# Designing a minibinder for a putative pterin-4-alpha-carbinolamine dehydratase

The target was a putative pterin-4-alpha-carbinolamine dehydratase.

Target sequence: MSNLHELKCEACHIDAPKVTDLELEEMLQGISQWRVIERDGIKQLEREFTFKNFKLAWAFSNKIAELAEAEFHHPTITLEWGKVTVCWWSHSAKGLHKNDFICAAKTDRCLE

Starting binder sequence: SPKLRFNEEDEKILKILEKEGAFSFDFENIKATLYYTKDLSKKYGLTFKKVASLMAFMAEQLYEQGYSPFSIKLEFIGN

Predicted structure:
């Protein structure tokens, strides 16, 4: 299994297939701190990141915005004092696509 | 209640976002939501990074004015 953070997000077209249950289970192994949630019938990857102060949370949120621009794939970002919540999902798949796992793994690397 | 202040360029962008239904602020709960869509990028030349910078600058002002807790969400919405 390739390291997810090393992969590049693929172009995602309308009606892109969702990951299968087997693919989901396998790819979650590489992003074990992320949880699968469901909102309005749509599965999403979510992780909360906590920081000692506002400036660190702010810097992290900027790194996530840069990642989204570089990969042409965009998350939901919630910025609070000392906390950033990142949520990845694919509108074209109305759920989880391989790109969401790739971007979740790259998000974890932004902690470094 | 908080007073958010932006330079002329950023205020123009926020007014565009508000007009498009892509920005709201709940002053009672100190929560803001910004939306980014590909249509905003195409129509106005807005980038996700630029809208994220507005999110961060709002959070900084809320923090500096002593508002805590607060929450600012930037959500991507597909076409």
């Amino acid at each position: 299994m390739s390291n997810l953070h090393e992969l590049k997000c693929e172009a995602c077209h309308i009606d892109a297939p969702k990951v299968t249950d087997l693919e989901l289970e396998e790819m979650l192994q590489g992003i074990s701190q992320w949880r699968v949630i469901e909102r309005d019938g749509i599965k999403q990857l979510e992780r909360e990141f906590t920081f000692k102060n506002f400036k660190l949370a702010w810097a992290f949120s900027n790194k996530i915005a840069e990642l989204a621009e570089a990969e042409f794939h965009h998350p939901t970002i919630t910025l609070e004092w000392g906390k950033v919540t990142v949520c990845w999902w694919s509108h074209s798949a109305k759920g989880l696509h391989k790109n969401d796992f790739i971007c979740a793994a790259k998000t974890d690397r932004c902690l470094e | 209640s908080p007073k958010l202040r932006f330079n002329e360029e950023d205020e123009k962008i926020l007014k565009i976002l508000e007009k498009e239904g892509a920005f709201s602020f709940d002053f009672e709960n100190i929560k803001a939501t910004l939306y980014y869509t590909k249509d905003l990028s195409k129509k106005y030349g807005l980038t996700f990074k630029k809208v994220a910078s507005l999110m961060a600058f709002m959070a900084e002002q809320l923090y500096e004015q002593g508002y805590s807790p607060f929450s600012i969400k930037l959500e991507f919405i597909g076409n």

All structures and changes in binding were computed predictions, and none was measured experimentally.

## 1. Ile72Leu

Ile72, in the binder's strand 3, formed a backbone hydrogen bond with target Leu79. With leucine there, the mutant was expected to bind about as well, so the starting design remained the current lead. The bond persisted, and rearranging a hydrocarbon side chain without changing its size apparently mattered little.

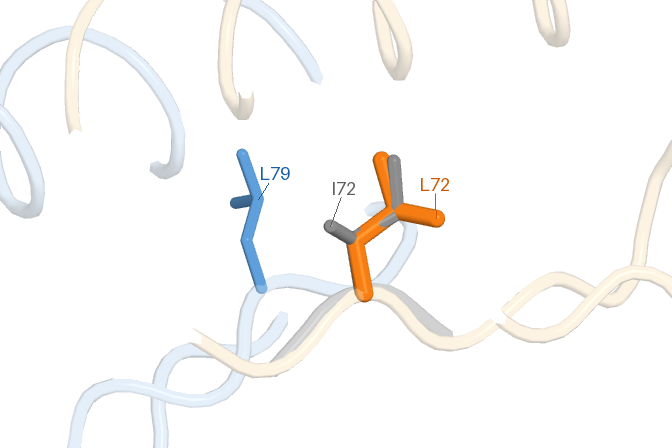
Ile72Leu beside target Leu79, with the old side chain in gray, the new one in orange and the target in blue. Each close-up shows one of several predicted models, with close polar atoms joined by dashes; a bond that most other predictions lack is treated as absent in the text.

## 2. Glu60Asp

Binder Glu60, in helix 3, lay against target Phe54 and Trp58. Shortening it to aspartate left predicted binding essentially unchanged, and the edit was dropped. Asp60 reached both rings, suggesting that the extra length was dispensable.

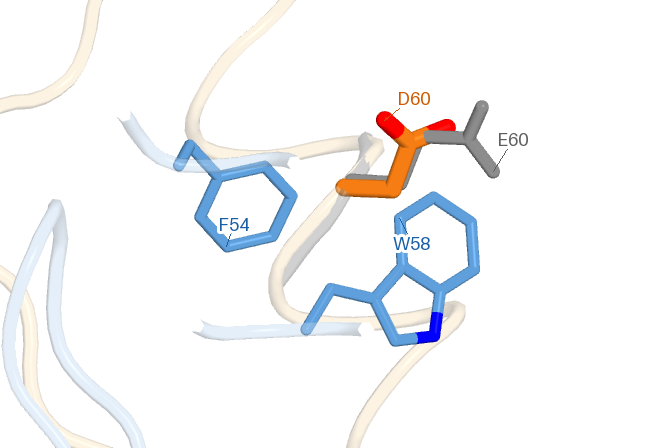
Glu60Asp with target Phe54 and Trp58.

## 3. Phe76Tyr

Phe76, in binder strand 3, rested on target loop residue His74. The tyrosine mutant was expected to be a stronger binder and became the current lead. Tyr76 kept that contact and added a backbone-mediated hydrogen bond with target His91. A ring bearing a hydroxyl probably suited this polar, histidine-lined patch.

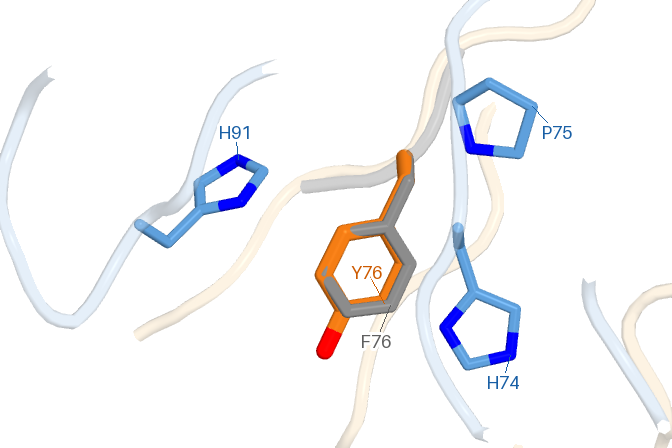
Phe76Tyr with target His74, Pro75 and His91.

## 4. Lys73Leu

Binder Lys73, in strand 3, touched target Thr76. Leucine was expected to make a weaker binder and was not kept. It still met Thr76, but binder Gly78 lost its hydrogen bond to target His91. Replacing a flexible, charged chain with a branched hydrocarbon may have shifted the strand's end.

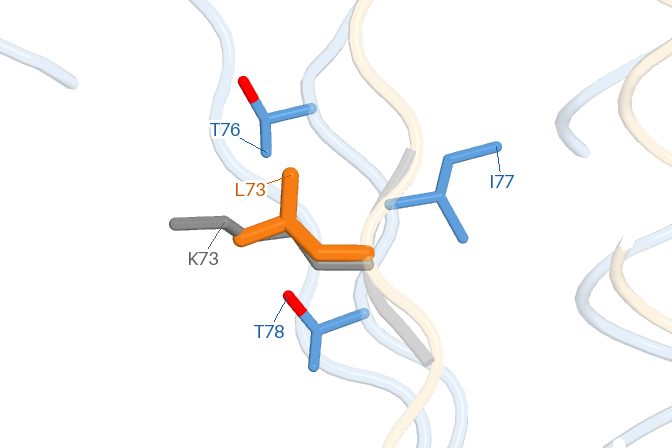
Lys73Leu with target Thr76, Ile77 and Thr78.

## 5. Lys73Tyr

The same lysine, lying against target Thr76, was changed to tyrosine. A much weaker binder was expected, so lysine stayed. Tyr73 retained the contact, and binder Met55 gained one with target Leu79. These contacts did not explain the large decline.

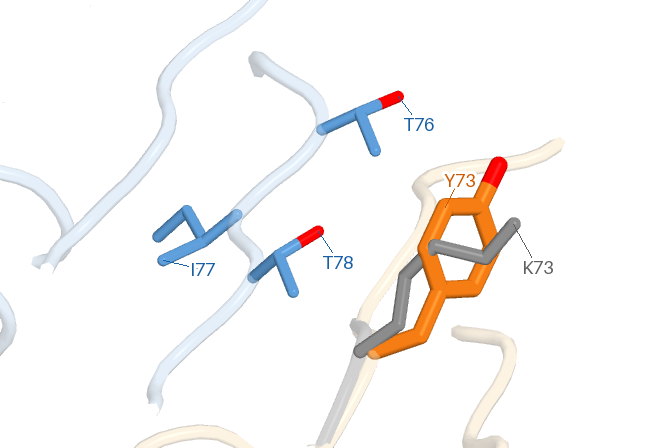
Lys73Tyr beside target Thr76, Ile77 and Thr78.

## 6. Met55Leu

Met55, in binder helix 3, was seated against target strand residue Ile77. The leucine mutant was expected to be a far weaker binder and was discarded. Leu55 touched target Leu79 instead, while binder Lys49 lost a hydrogen bond to target Glu69. Methionine's longer, unbranched chain probably fitted this hydrophobic surface in a way leucine could not.

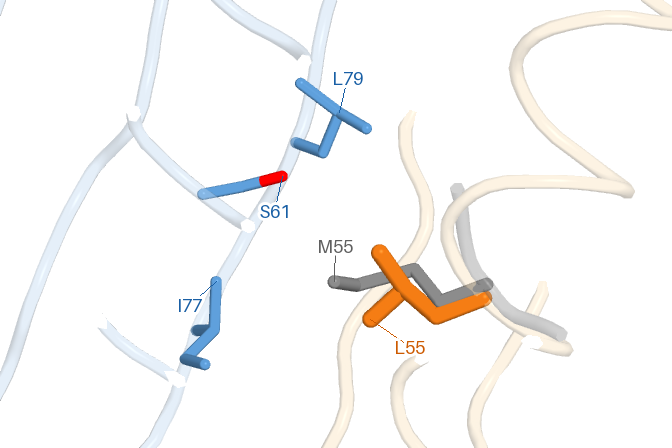
Met55Leu with target Ser61, Ile77 and Leu79.

## 7. Lys73Arg

Arginine replaced binder Lys73 at its contact with target Thr76. Expected binding was about the same, and the current lead stood. Arg73 kept the contact, although it approached the like charge of target Arg39. Taken with leucine and tyrosine, this suggested a preference for a long, flexible, positive side chain.

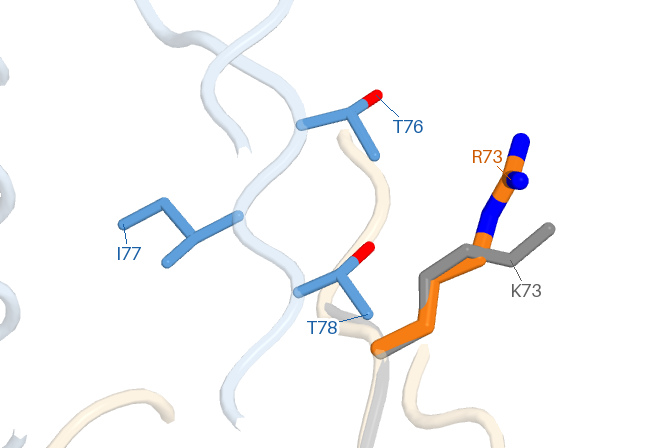
Lys73Arg with target Thr76, Ile77 and Thr78.

## 8. Lys49Arg and Phe70Met

Binder Lys49, in helix 3, formed a salt bridge with target Glu66 and both touched and hydrogen-bonded to Glu69. Phe70, in a binder loop, contacted target Phe54, Glu80 and Trp81. The double mutant was expected to be a weaker binder, and neither edit was kept.

Arg49 held the hydrogen bond and touched Glu66 without a salt bridge, while Met70 only grazed the target. Lost charge pairing, lost aromatic packing or both could have been responsible.

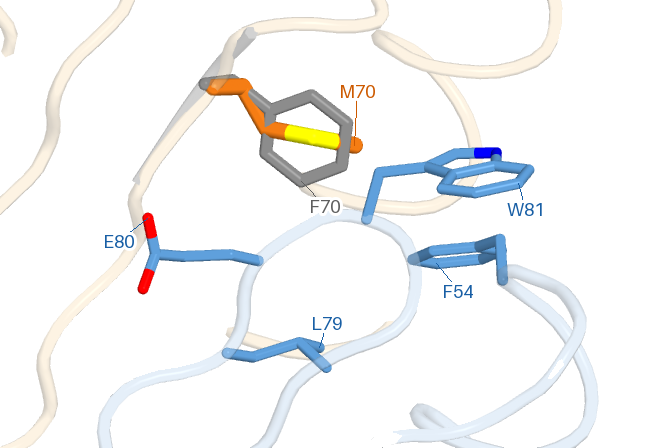
Phe70Met with target Phe54, Leu79, Glu80 and Trp81.

## 9. Ile72Val

Binder Ile72, whose backbone paired with target Leu79, was trimmed to valine. This mutant was expected to be a stronger binder and took over as the current lead. The pairing remained, and neighboring binder Lys73 gained contact with target Thr78. Valine favors strands, as isoleucine does, and its smaller size may have let the strands settle together.

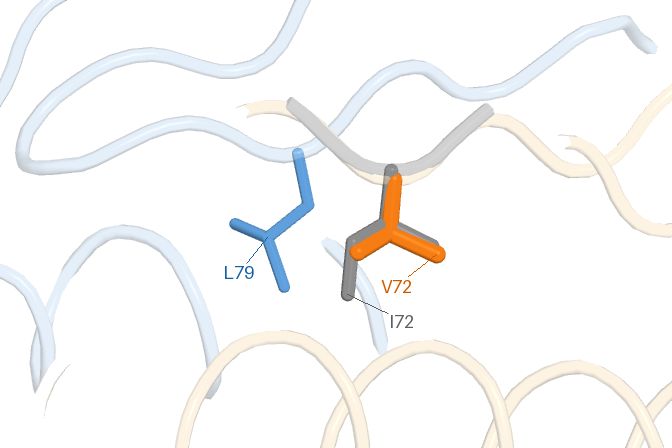
Ile72Val beside target Leu79.

## 10. Phe48Ile and Tyr76Met

Phe48, in binder helix 3, nestled among target Ala65, Ala68, His74, Pro75 and Ile77. Binder Tyr76 touched target His74 and His91, hydrogen-bonding to the latter. Together, the edits were expected to give a far weaker binder, and both were dropped.

Ile48 met only target Glu69, while Met76 lost His91 but kept His74 and paired its backbone with Pro75. Removing the ring at binder position 48 was plausibly costly, though neither edit was tested alone.

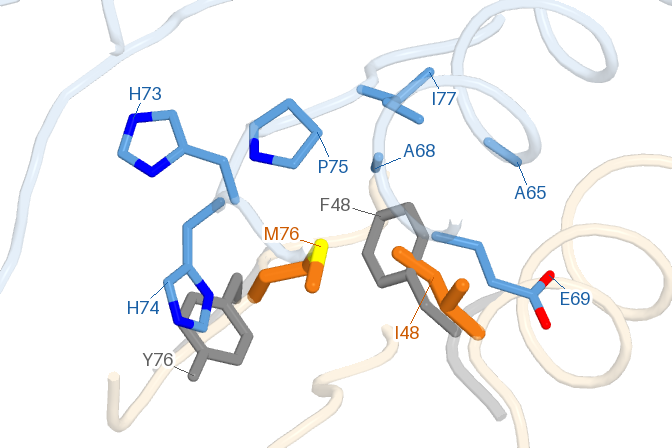
Phe48Ile and Tyr76Met with target residues including Ala65, Glu69, His74 and Pro75.

## 11. Phe70Ile

The ring of binder Phe70 lay against target Phe54, Glu80 and Trp81. With isoleucine, a weaker binder was expected, so phenylalanine stayed. Ile70 merely brushed target Leu79 and Glu80. A compact aliphatic group apparently lacked the reach and flat face needed to meet the target's rings.

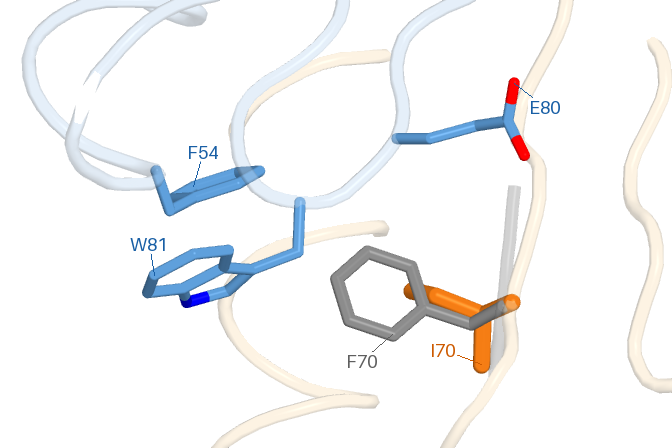
Phe70Ile with target Phe54, Glu80 and Trp81.

## 12. Lys73Asn and Leu74Thr

In binder strand 3, Lys73 contacted target Thr76 and Thr78, and Leu74 shared a backbone hydrogen bond with target Ile77. The mutant was expected to be a much weaker binder and was set aside.

Asn73 kept only Thr78, and Thr74 lost the backbone bond. Binder Lys49 and Tyr76 also lost their hydrogen bonds to the target. The strand pairing probably loosened, through either edit or both.

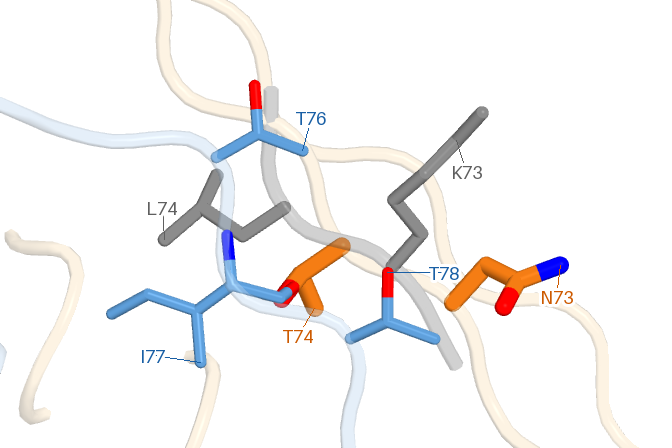
Lys73Asn and Leu74Thr with target Thr76, Ile77 and Thr78.

## 13. Ile30Leu

Ile30, in binder strand 2, had no consistent contact with the target. Leucine made no appreciable difference to expected binding and was not adopted. It made no lasting contact either, which likely explained the indifference.

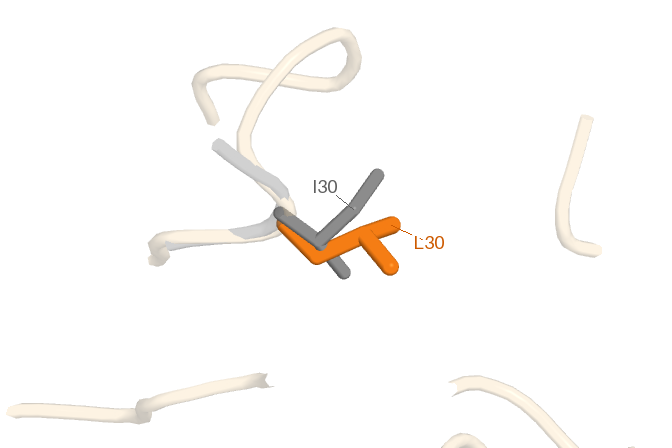
Ile30Leu, with no target residue near enough to draw.

## 14. Glu60Val

In the current lead, binder Glu60 touched target Phe54. The valine mutant was expected to be a comparable binder, and glutamate was retained. Val60 met target Phe54 and Trp58, while binder Ala56 lost contact with Trp58. Since both aspartate and valine were tolerated, neither length nor charge seemed critical here.

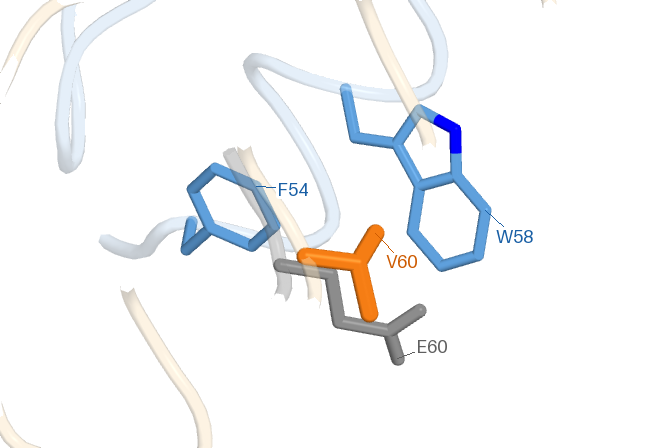
Glu60Val beside target Phe54 and Trp58.

## 15. Lys49Gln and Leu74Arg

Binder Lys49 made a salt bridge to target Glu66 and a hydrogen bond to Glu69, while binder Leu74 paired with target Ile77. A far weaker binder was expected from these edits, and neither was carried forward.

The mutant could not be placed reliably on the target, leaving its contacts unknown. Removing one charge or introducing another near hydrophobic target residues might have hurt, but both explanations were speculative.

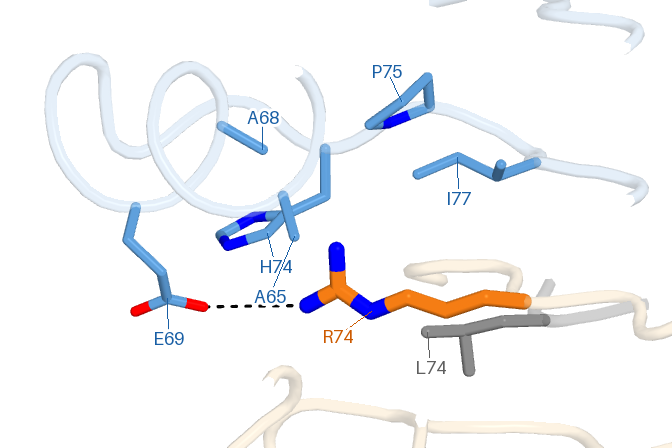
Leu74Arg with target residues including Ala65, Ala68, Pro75 and Ile77.

## 16. Leu74Phe

Binder Leu74, bonded through its backbone to target Ile77, was enlarged to phenylalanine. The result was expected to be a much weaker binder and was discarded.

The backbone bond survived, but binder Phe48 traded target Pro75 and Ile77 for Glu69, and binder Lys49 no longer packed against target Glu66. The added ring probably crowded Phe48 partly out of its site.

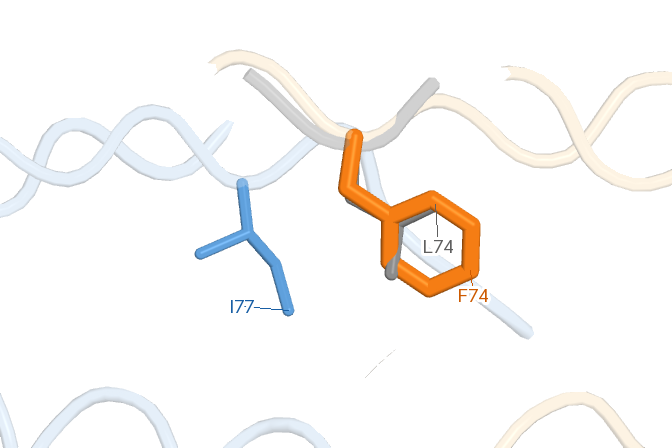
Leu74Phe beside target Ile77.

## 17. Lys49Leu and Val72Tyr

Binder Lys49 engaged target Glu66 and Glu69, and binder Val72 paired with target Leu79. This mutant was expected to be a far weaker binder, leaving the current lead in place.

Leu49 touched target Ala65, Glu66 and Glu69 but could not form a salt bridge. Tyr72 kept its backbone bond and leaned on Leu79, yet binder Met55, Ala59 and Glu60 lost target Ile77, Leu79 and Phe54, respectively. Tyrosine may have wedged helix 3 away, although the lost charge could also have contributed.

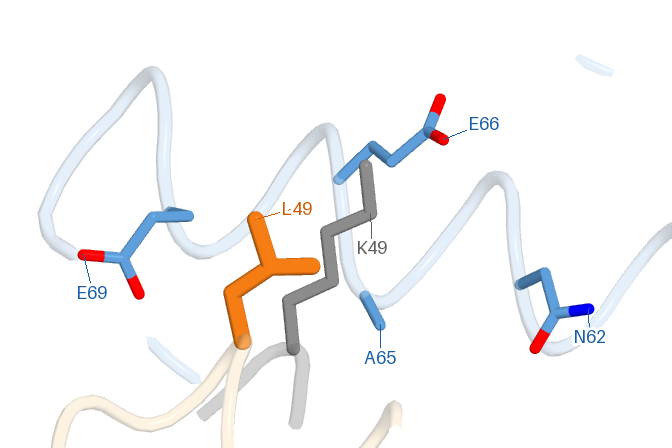
Lys49Leu with target Asn62, Ala65, Glu66 and Glu69.

## 18. Thr37Ser and Phe57Lys

Thr37, in a binder loop, made no persistent target contact, and Phe57, in binder helix 3, only skimmed target Trp58. The pair of edits was expected to yield a stronger binder, which became the current lead.

Ser37 still lacked a stable contact, whereas Lys57 lay against Trp58. Lysine can lay its carbon chain along a tryptophan ring and attract the ring's electrons with its charge. That was a plausible source of the gain, but the edits were never separated.

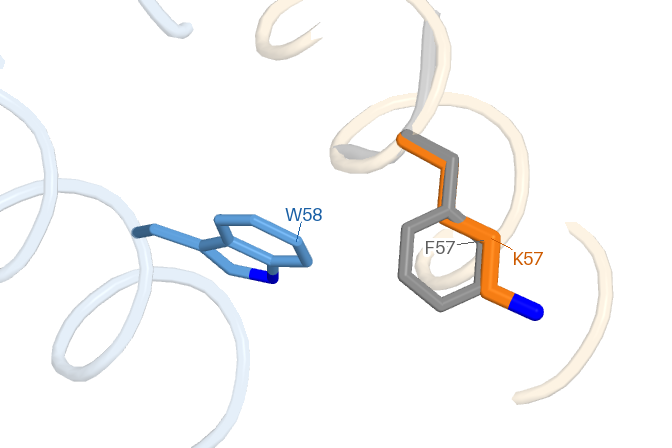
Phe57Lys beside target Trp58.

## 19. Ala56Lys and Leu74Phe

Ala56, in binder helix 3, touched target Trp58, and binder Leu74 paired with target Ile77. The mutant was expected to be a much weaker binder and was not kept.

Lys56 gained hydrogen bonds to target Trp58 and Asn62, and Phe74 kept its backbone bond, but binder Lys73 lost target Thr78. Leu74Phe had been very costly alone and could have accounted for the decline, so the effect of Ala56Lys remained unknown.

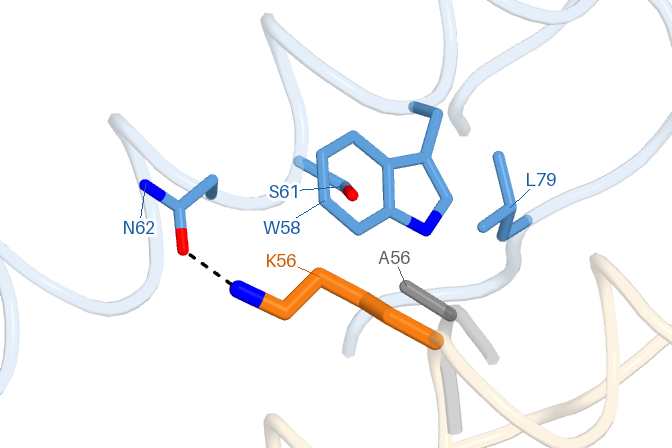
Ala56Lys with target Trp58, Ser61, Asn62 and Leu79.

## The final design

Mutant 18 was the best overall, carrying Thr37Ser, Phe57Lys, Ile72Val and Phe76Tyr. It was expected to be a far stronger binder than the starting design, and its interface was modeled with confidence.

Final binder sequence: SPKLRFNEEDEKILKILEKEGAFSFDFENIKATLYYSKDLSKKYGLTFKKVASLMAKMAEQLYEQGYSPFSVKLEYIGN

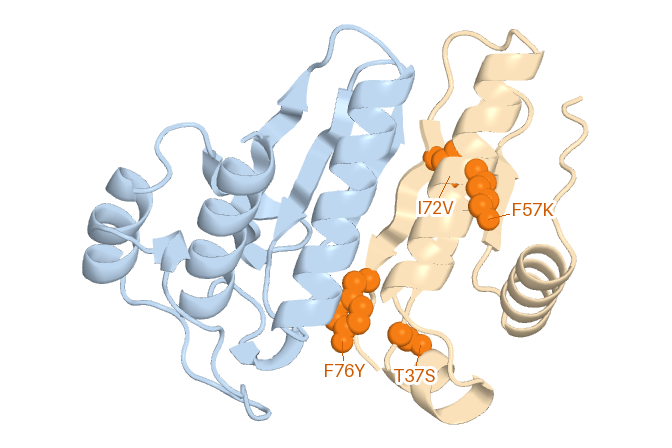
The final complex, with the target in pale blue, the binder in pale orange and the side chains that differ from the start as orange spheres.

## What this target wanted from a binder

The predictions favored a binder strand paired with target Ile77 and Leu79 through the backbones of positions 74 and 72. Valine did best at 72, and every mutant that replaced Leu74 fared far worse. Binder position 73 suited lysine or arginine over leucine or tyrosine. At 76, tyrosine was preferred, resting against target His74 and His91, although its hydrogen bond was absent from the final model.

Along binder helix 3, the favored designs kept aromatic Phe48 in its largely nonpolar site, flexible Met55 against target Ile77, and positive Lys49 near target Glu66 and Glu69. Binder Lys57 beside target Trp58 also appeared useful, though positions 48, 49 and 57 were changed only in double mutants. The target's Phe54 and Trp81 were met by binder rings: Phe70, which outperformed isoleucine, and Tyr63, which was never varied. Binder positions 30 and 60 tolerated the edits tried.

The predictions argued against extra bulk at binder position 74 and possibly 72, against leucine at 55, and against giving up the charge at 73 or the ring at 70.